Engineer: The target is a DUF2931 family protein from unclassified Bermanella: MVQKLKQLFLSALLLNLLGCATTIDYMVVGTGTHRDNKVHAGIIEFDNKWTAIGGIMTCCWEWATGTQGIYDTPPPKSVYVKWYDYEPGIYYEATLSLSENLYELATNIPPYHRGVEEVKSHPYLIIGFGENGEVVVWISNSARDGNKTGRVLHEVGRAQAKVVEKDTPRS

The starting antibody Fv, numbered sequentially along each chain, is: VH: DVQLQESGPSLVKPSQTLSLTCSVTGDSSRFIFWSWIRKFPGNRLEYMGYVFYDGGTYYNPSLKSRISITRDTSKNQYYLDLNSVTTEDTATYYCANGQGEYWGQGTLVTVSA VL: DIVLTQSPATLSVTPGNSVSLSCRASQSVKKFLHWYQQKSHESPRLLIKFSSKSVSGIPSRFSGSGSGTDFTLSINSVETEDFGMYFCQQDWSLPYTFGGGTKLEIK

In silico complex, binder last:
């Protein structure tokens, strides 16, 4: 009886360890563009599996606006983006490979400080839609700068997008 | 070489639904969103709403829940439905691409008993 | 809603002279202000986009300036084909809005 229970417990523990693939417990996804720019991000798709909310944005570079929380996600390896830059009137698309160290960066997020207050942080995955088809992805310990010290911002992907010549569905 | 053309009834009775079609010819793959605009008697222009390539829509709050803008990408057509019309909806209706580079010819719709 | 106020309501000009048309926004629209021409029984025609950017196929005598709340459309050496209505339009903030228009007519 006791020996069988120990075997069952060890087997259950090993199955749990094998089922615990590398995942990020909680991560915030957000987007931004340069101040006084206007962008509509129509598609943000990670690993051809799941999507994040895009929409219209008018601020800010290196900031996460329009954020959403993601639980228990494998570290994303790629993101496909499609967006409209209003001023040039150009529709862009890109697929970015994300850095292999993304998991390490996201799971070792340091706190930041607001005055003397230490703020326990979550990883922020930030997608920046830049000028002339530039798109950048960062991991950060905060949604934005301002009134804080110890903000970190690590680039984990960068691409120069191509102009969409025909609206081709991604599959 | 892109052309837009509105079609639909020129006369609609009060309380009915006004339904218009925007037909697009030529290569419209660069168009990201499509707008409906109307011009009232007296030269007042009103932006009615748009549909974006991802299916997202925006409707002018002045039209409340009376408006619907939809699309059929296989036919390259974009639709305006305006419910419960009154004589105040008498106007020339235009479709345009989102940047306003291409406009249809416009269609006058009269709402009269 | 951002109100666009155009002045003057009517502008009489002799062909060959230059004119300026004003559009004032009730709030900043940054550079997201566009100019259209509309002649009788025609569709609007985009003349200037983003305050000052040229549009392909539009004569160079049309130019625009301004940002924020105060915008100007300039027509250098008006031609007889230029008479008609002129509208400004903003697409910075929803709902997108048009000005009331300026009628350009022969003096």
């Amino acid at each position: 009886m006791v020996q069988k229970l120990k075997q069952l417990f060890l087997s259950a523990l090993l199955l749990n360890l094998l089922g615990c693939a590398t995942t990020i417990d909680y991560m915030v996804v957000g987007t931004g563009t340069h101040r006084d720019n206007k962008v509509h991000a129509g598609i943000i798709e990670f690993d051809n599996k799941w999507t994040a909310i895009g929409g219209i944005m008018t601020c800010c570079w290196e900031w996460a606006t329009g954020t959403q929380g993601i639980y228990d996600t494998p570290p994303p390896k790629s993101v496909y983006v499609k967006w409209y830059d209003y001023e040039p009137g150009i529709y862009y698309e890109a697929t970015l490979s994300l850095s292999e160290n993304l998991y390490e960066l996201a799971t070792n997020i340091p706190p930041y400080h607001r005055g003397v207050e230490e703020v326990k942080s979550h990883p922020y995955l930030i997608i920046g839609f830049g000028e002339n088809g530039e798109v950048v992805v960062w991991i950060s310990n905060s949604a934005r700068d301002g009134n804080k010290t110890g903000r970190v911002l690590h680039e984990v992907g960068r691409a120069q997008a191509k102009v969409v010549e025909k609206d081709t569905p991604r599959s | 070489d892109v052309q837009l053309q509105e079609s639909g009834p020129s006369l609609v009775k009060p309380s009915q639904t006004l339904s218009l079609t925007c037909s697009v010819t030529g290569d419209s793959s660069r168009f990201i969103f499509w707008s409906w605009i109307r011009k009232f008697p007296g030269n007042r222009l009103e932006y009615m709403g748009y549909v974006f390539y991802d299916g997202g829509t925006y409707y002018n709050p002045s039209l409340k829940s009376r408006i619907s803008i939809t699309r059929d990408t296989s036919k390259n057509q974009y639709y305006l439905d305006l419910n419960s019309v009154t004589t105040e909806d008498t106007a020339t209706y235009y479709c345009a691409n989102g940047q306003g580079e291409y406009w249809g010819q416009g269609t006058l719709v009269t709402v009269s008993a | 809603d951002i109100v666009l106020t155009q002045s003057p309501a009517t502008l009489s000009v002799t062909p060959g002279n230059s004119v300026s048309l004003s559009c004032r926004a009730s709030q900043s629209v940054k550079k997201f202000l566009h100019w259209y021409q509309q002649k009788s029984h025609e569709s609007p025609r985009l003349l200037i986009k983003f305050s000052s950017k040229s549009v392909s196929g539009i004569p160079s005598r049309f130019s625009g300036s301004g940002s924020g709340t105060d915008f100007t459309l300039s027509i250098n050496s008006v031609e007889t084909e230029d008479f008609g209505m002129y509208f400004c339009q903003q697409d910075w903030s929803l709902p997108y809005t048009f000005g009331g228009g300026t009628k350009l007519e022969i003096k």

Analyst: All structures and binding changes here are computed, and none is confirmed by measurement.

Engineer: Should light-chain K31Q be considered a downgrade from the starting design?

Analyst: Yes, a predicted downgrade. Lys31 in CDR-L1 forms a salt bridge with target Glu87. Glutamine still reaches it, but a neutral hydrogen bond is probably a poor substitute for charge pairing.

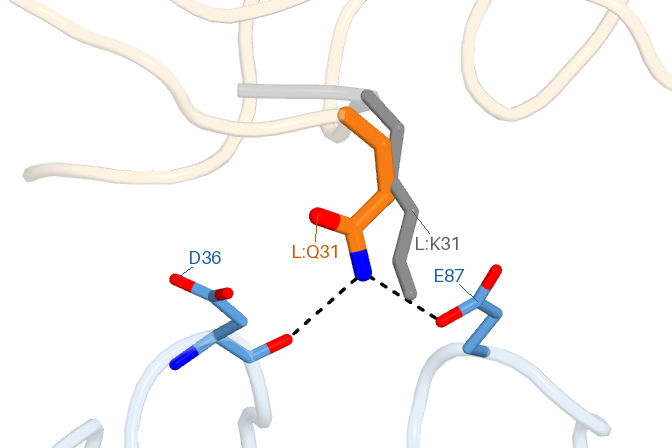
Light-chain K31Q near target Asp36 and Glu87, with the old side chain gray, the new one orange and target residues blue. Here and below, any dashes link polar atoms that lie close in one sampled model; the text counts only contacts that most of the models share.

Engineer: How would you categorise heavy-chain I32V/G56Q?

Analyst: Affinity-enhancing, by prediction, and it becomes the best design so far. Valine in CDR-H1 keeps isoleucine's contacts with target Tyr84 and Tyr91, while Gln56 in CDR-H2 reaches target His40, which glycine does not. Heavy-chain Ser29 also gains hydrogen bonds to target Glu165 and Lys166. Either mutation could be responsible.

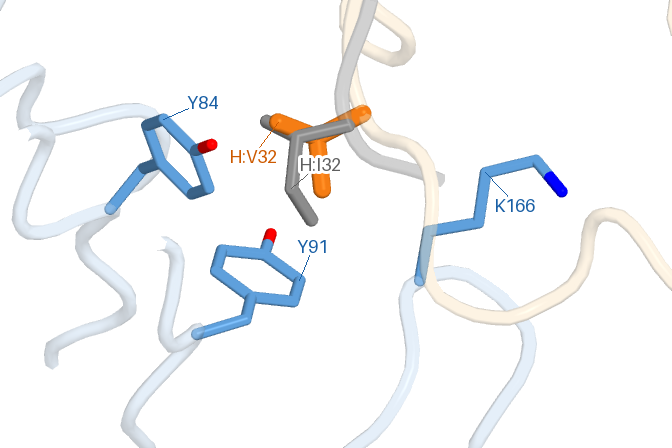
Heavy-chain I32V with target Tyr84, Tyr91 and Lys166.

Engineer: What's the likely effect of light-chain F50R/W92S?

Analyst: Likely a large loss in binding. Phe50 in CDR-L2 rests against target Glu87, and Trp92 in CDR-L3 covers target Asp36, Asn37 and Thr58. The candidate has no reliable modelled arrangement, so lost aromatic surface is only a plausible explanation.

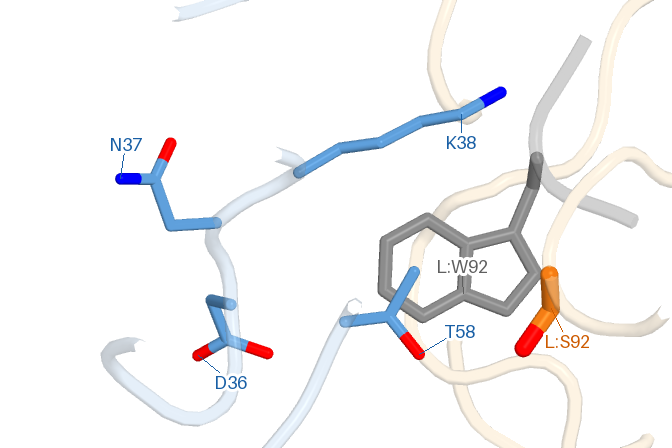
Light-chain W92S with target Asp36, Asn37, Lys38 and Thr58.

Engineer: Is heavy-chain Q99W worse at binding than the best design so far?

Analyst: Yes, it is predicted to be worse. Gln99 in CDR-H3 hydrogen-bonds to target Tyr84 and the backbone of target Tyr86. Tryptophan gives up these bonds and leans on target Gly89, suggesting that polar fit matters more here than bulk.

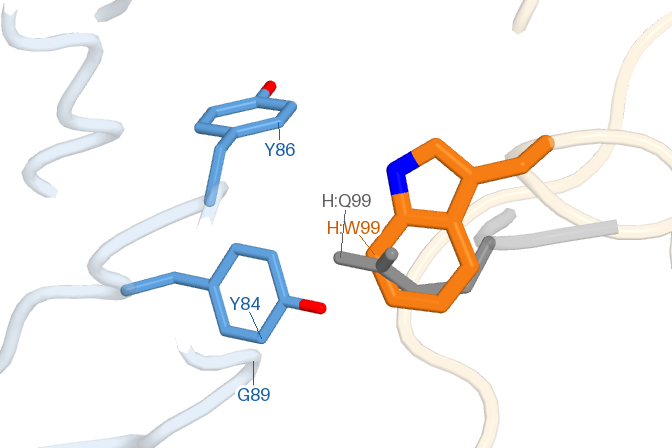
Heavy-chain Q99W with target Tyr84, Tyr86 and Gly89.

Engineer: True or false: heavy-chain Y53F with light-chain F50G would boost affinity.

Analyst: False; predicted affinity goes down. Without its hydroxyl, heavy-chain residue 53 in CDR-H2 loses the hydrogen bond to target Tyr91, though the ring keeps touching it and gains target Gly42, Ile43 and Lys82. Light-chain Gly50 loses contact with target Glu87. Either loss could matter.

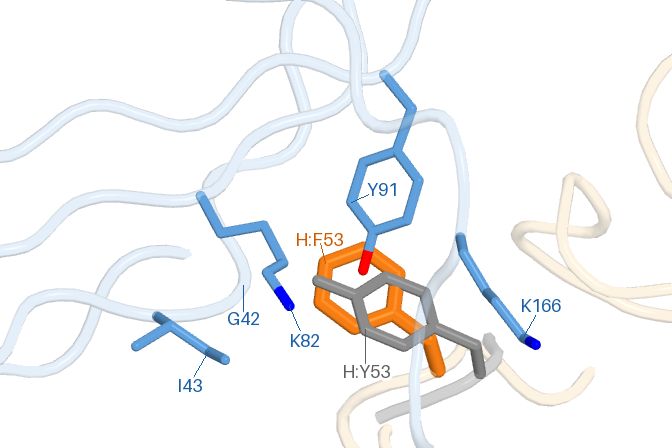
Heavy-chain Y53F with target Gly42, Ile43, Lys82, Tyr91 and Lys166.

Engineer: Would heavy-chain F52L/Y53E count as a downgrade?

Analyst: Yes, a large one in the predictions. Phe52 in CDR-H2 nestles among target His40, Tyr84 and Tyr86, and its neighbour Tyr53 bonds to target Tyr91. With both rings gone, no dependable complex emerges, and the mutations' effects cannot be separated.

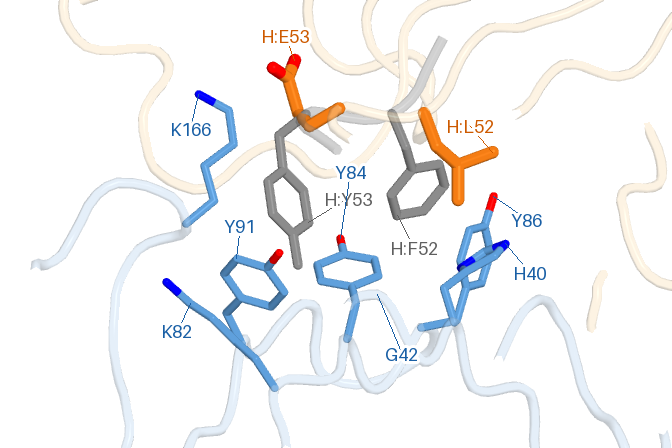
Heavy-chain F52L/Y53E with target His40, Gly42, Lys82, Tyr84, Tyr86, Tyr91 and Lys166.

Engineer: Which category fits heavy-chain F52V with light-chain K53R?

Analyst: Strongly affinity-reducing, as computed. Valine touches target His40 but misses target Tyr84 and Tyr86. Arginine in CDR-L2 keeps lysine's salt bridge to target Glu87 and adds a bond to its backbone, so the lost ring is the likelier cause.

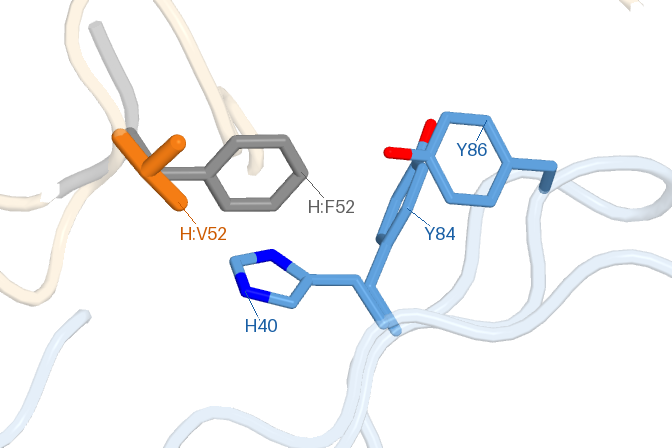
Heavy-chain F52V with target His40, Tyr84 and Tyr86.

Engineer: What should we expect from heavy-chain F52R alone?

Analyst: A large predicted loss, with no trustworthy placement on the target. This candidate isolates position 52: a flexible, charged side chain apparently cannot replace a flat ring among the target's histidine and tyrosines.

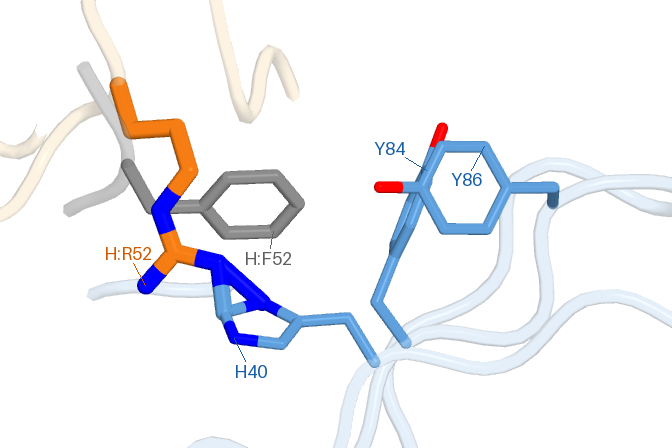
Heavy-chain F52R with target His40, Tyr84 and Tyr86.

Engineer: Does heavy-chain Y53E with light-chain K30S bind worse than the best design so far?

Analyst: No, it is predicted to bind better, and both mutations carry forward. Heavy-chain Glu53 keeps tyrosine's hydrogen bond to target Tyr91 and its contact with target Lys166. It adds a bond to the backbone of target Asp167, despite their like charges. In CDR-L1, Ser30 trades a salt bridge with target Asp36 for a hydrogen bond. Heavy-chain Ser28 and Asn76 also gain bonds to target Lys166.

Credit is uncertain, but glutamate is evidently tolerated, which points to F52L in the earlier F52L/Y53E loss.

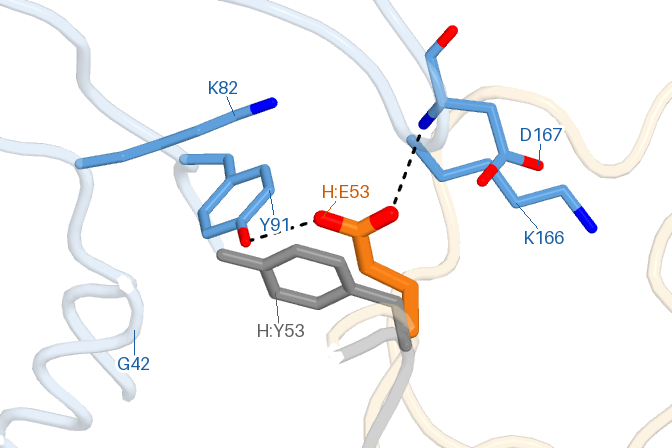
Heavy-chain Y53E with target Gly42, Lys82, Tyr91, Lys166 and Asp167.

Engineer: True or false: heavy-chain F31L/Y50F/D54T would raise affinity.

Analyst: True, modelled affinity goes up, giving a new best design so far. Leu31 in CDR-H1 only grazes target Lys166, as phenylalanine does. In CDR-H2, Phe50 firms up a marginal contact with target Ile56. Thr54 exchanges aspartate's hydrogen bond to target His40 for contact with target Gly42 and Ile43, which may suit its methyl group. Heavy-chain Gln56 now bonds to target His40 instead. No single mutation can take the credit.

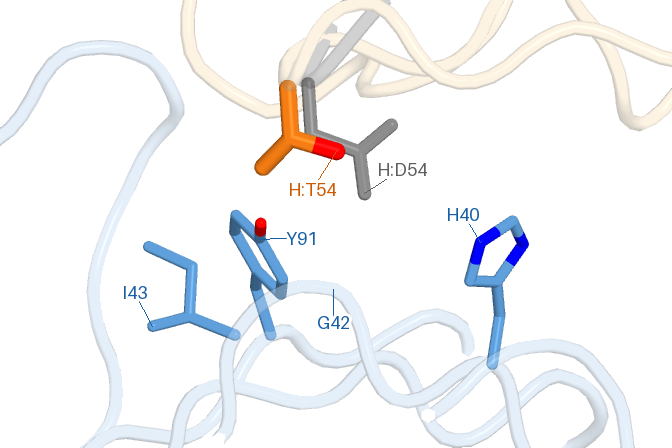
Heavy-chain D54T with target His40, Gly42, Ile43 and Tyr91.

Engineer: Should we regard heavy-chain E53Y/Q56N as a downgrade?

Analyst: Yes, a computed downgrade. By now Glu53 has a salt bridge with target Lys82, which tyrosine cannot make. Asparagine, shorter than Gln56, loses the hydrogen bonds to target His40 and the backbone of target Gly42. Charge and reach may both contribute.

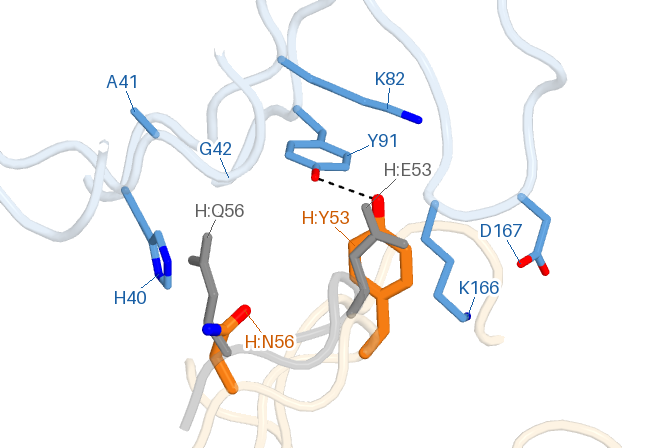
Heavy-chain E53Y/Q56N with target His40, Ala41, Gly42, Lys82, Tyr91, Lys166 and Asp167.

Engineer: How would you classify heavy-chain F52L/Q56I with light-chain Y96R?

Analyst: Strongly affinity-reducing in the predictions. Heavy-chain Leu52 keeps target Tyr91 but loses target His40 and Tyr84. Heavy-chain Ile56 touches target His40 and Gly42 without glutamine's hydrogen bonds. In CDR-L3, Arg96 loses tyrosine's bond to target Lys38. A new salt bridge from light-chain Asp91 to that lysine apparently cannot offset these losses.

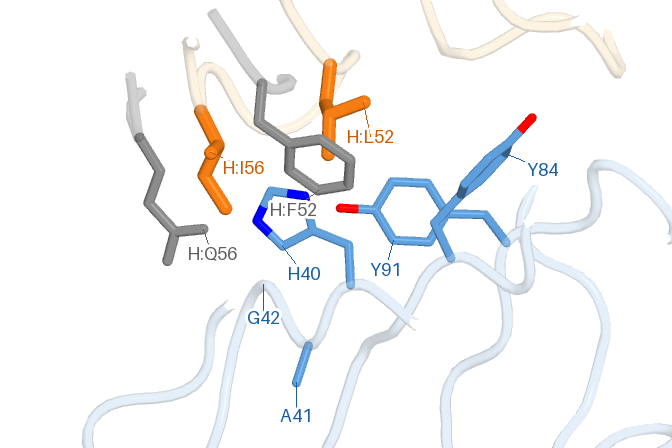
Heavy-chain F52L/Q56I with target His40, Ala41, Gly42, Tyr84 and Tyr91.

Engineer: What's the likely effect of heavy-chain F50S?

Analyst: Likely a gain in binding, and it becomes the best design so far. Serine gives up the contact with target Ile56, and heavy-chain Phe52 leaves target Tyr84 and Tyr91. However, heavy-chain Tyr58 now hydrogen-bonds to target His40, while heavy-chain Gln56 trades its bond to that histidine for close contact with it and target Gly42. The smaller residue may give CDR-H2 room to settle.

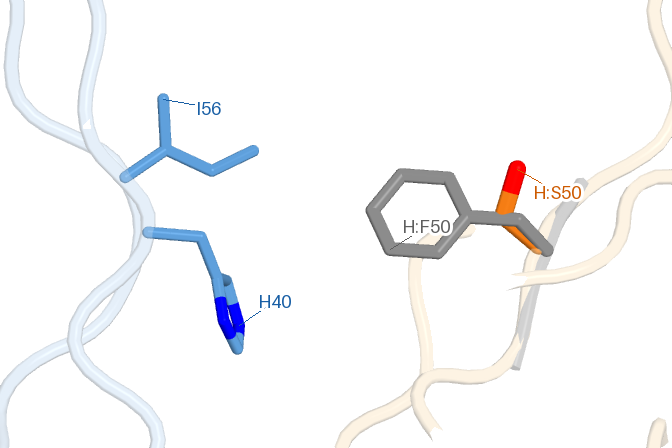
Heavy-chain F50S with target His40 and Ile56.

Engineer: Is heavy-chain F52S a weaker binder than the best design so far?

Analyst: Yes, it is expected to be weaker. Phe52 now lies against target His40 alone, and serine hardly reaches it. Heavy-chain Phe33 picks up a contact there, but the ring at 52 still seems needed.

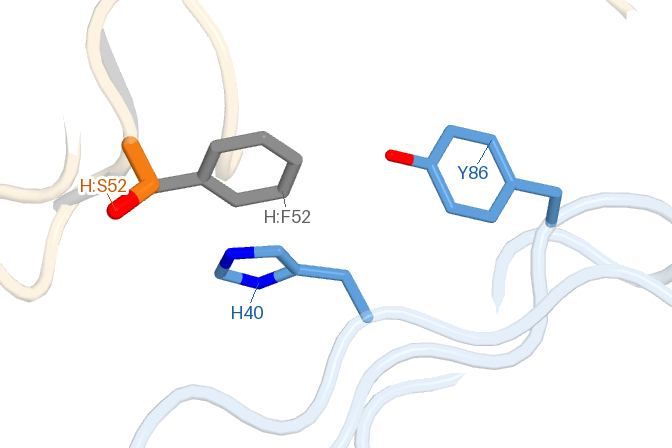
Heavy-chain F52S with target His40 and Tyr86.

Engineer: True or false: light-chain D91N would boost affinity.

Analyst: False; predicted affinity stays about level, so Asp91 remains. This CDR-L3 residue bonds to target Lys38 through its backbone, as does asparagine, which probably explains why the charge matters little.

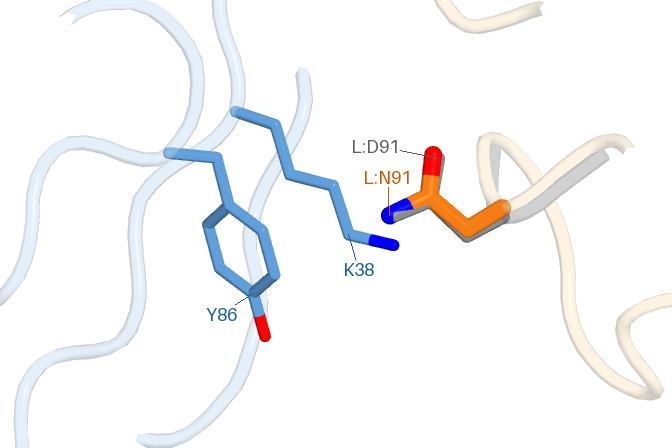
Light-chain D91N with target Lys38 and Tyr86.

Engineer: Is heavy-chain F33Q with light-chain F32I a downgrade?

Analyst: Yes, a large predicted one. Phe33 in CDR-H1 lies against target Tyr84 and Tyr86, whereas glutamine only hydrogen-bonds to the latter. Ile32 in CDR-L1 keeps phenylalanine's contact with target Lys38. Heavy-chain Ser28 and Ser29 also lose their bonds to target Lys166 and Glu165, respectively. The missing heavy-chain ring is a plausible cause, though it is not isolated.

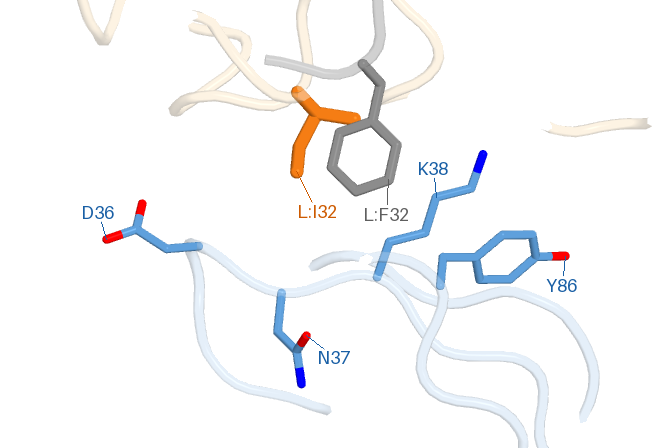
Light-chain F32I with target Asp36, Asn37, Lys38 and Tyr86.

Engineer: Which design is best overall?

Analyst: The one carrying heavy-chain F31L/I32V/Y50S/Y53E/D54T/G56Q and light-chain K30S. It is predicted to bind far better than the start, with a confidently modelled interface: VH: DVQLQESGPSLVKPSQTLSLTCSVTGDSSRLVFWSWIRKFPGNRLEYMGSVFETGQTYYNPSLKSRISITRDTSKNQYYLDLNSVTTEDTATYYCANGQGEYWGQGTLVTVSA VL: DIVLTQSPATLSVTPGNSVSLSCRASQSVSKFLHWYQQKSHESPRLLIKFSSKSVSGIPSRFSGSGSGTDFTLSINSVETEDFGMYFCQQDWSLPYTFGGGTKLEIK

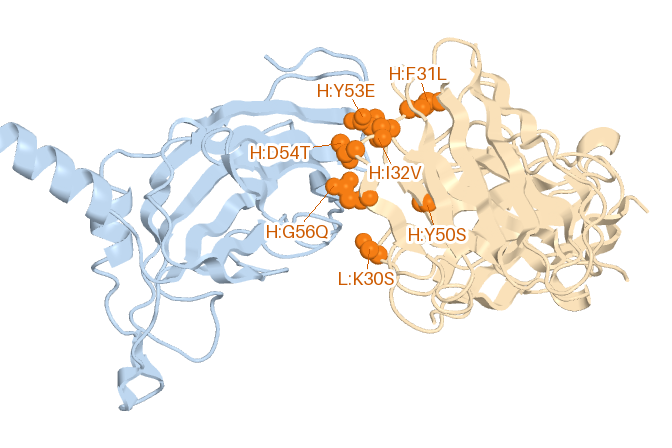
The whole final complex, with the target pale blue, the binder pale orange and side chains that differ from the start as orange spheres.

Engineer: What does this target want from a binder?

Analyst: The predictions favor aromatic contact and well-placed polar groups around target His40, Tyr84, Tyr86 and Tyr91. On the heavy chain, that means phenylalanine at 52 and probably 33, glutamine at 99, and a small residue at 50, leaving Tyr58 beside target His40. With less certain individual credit, they favor heavy-chain Val32 against the target tyrosines, Glu53 between target Lys82 and Tyr91, and Thr54 and Gln56 by target Gly42. Heavy-chain Ser28 and Ser29 hold target Lys166 and Glu165.

On the light chain, they favor a positive charge at 31 facing target Glu87, which Lys53 also pairs with. Phe32, Phe50, Trp92 and Tyr96 seem worth keeping, though each changes only alongside other mutations. Position 91 accepts aspartate or asparagine.

The main things they advise against are replacing heavy-chain Phe52 with a non-aromatic residue, swapping heavy-chain Gln99 for a bulky ring, and neutralising light-chain Lys31.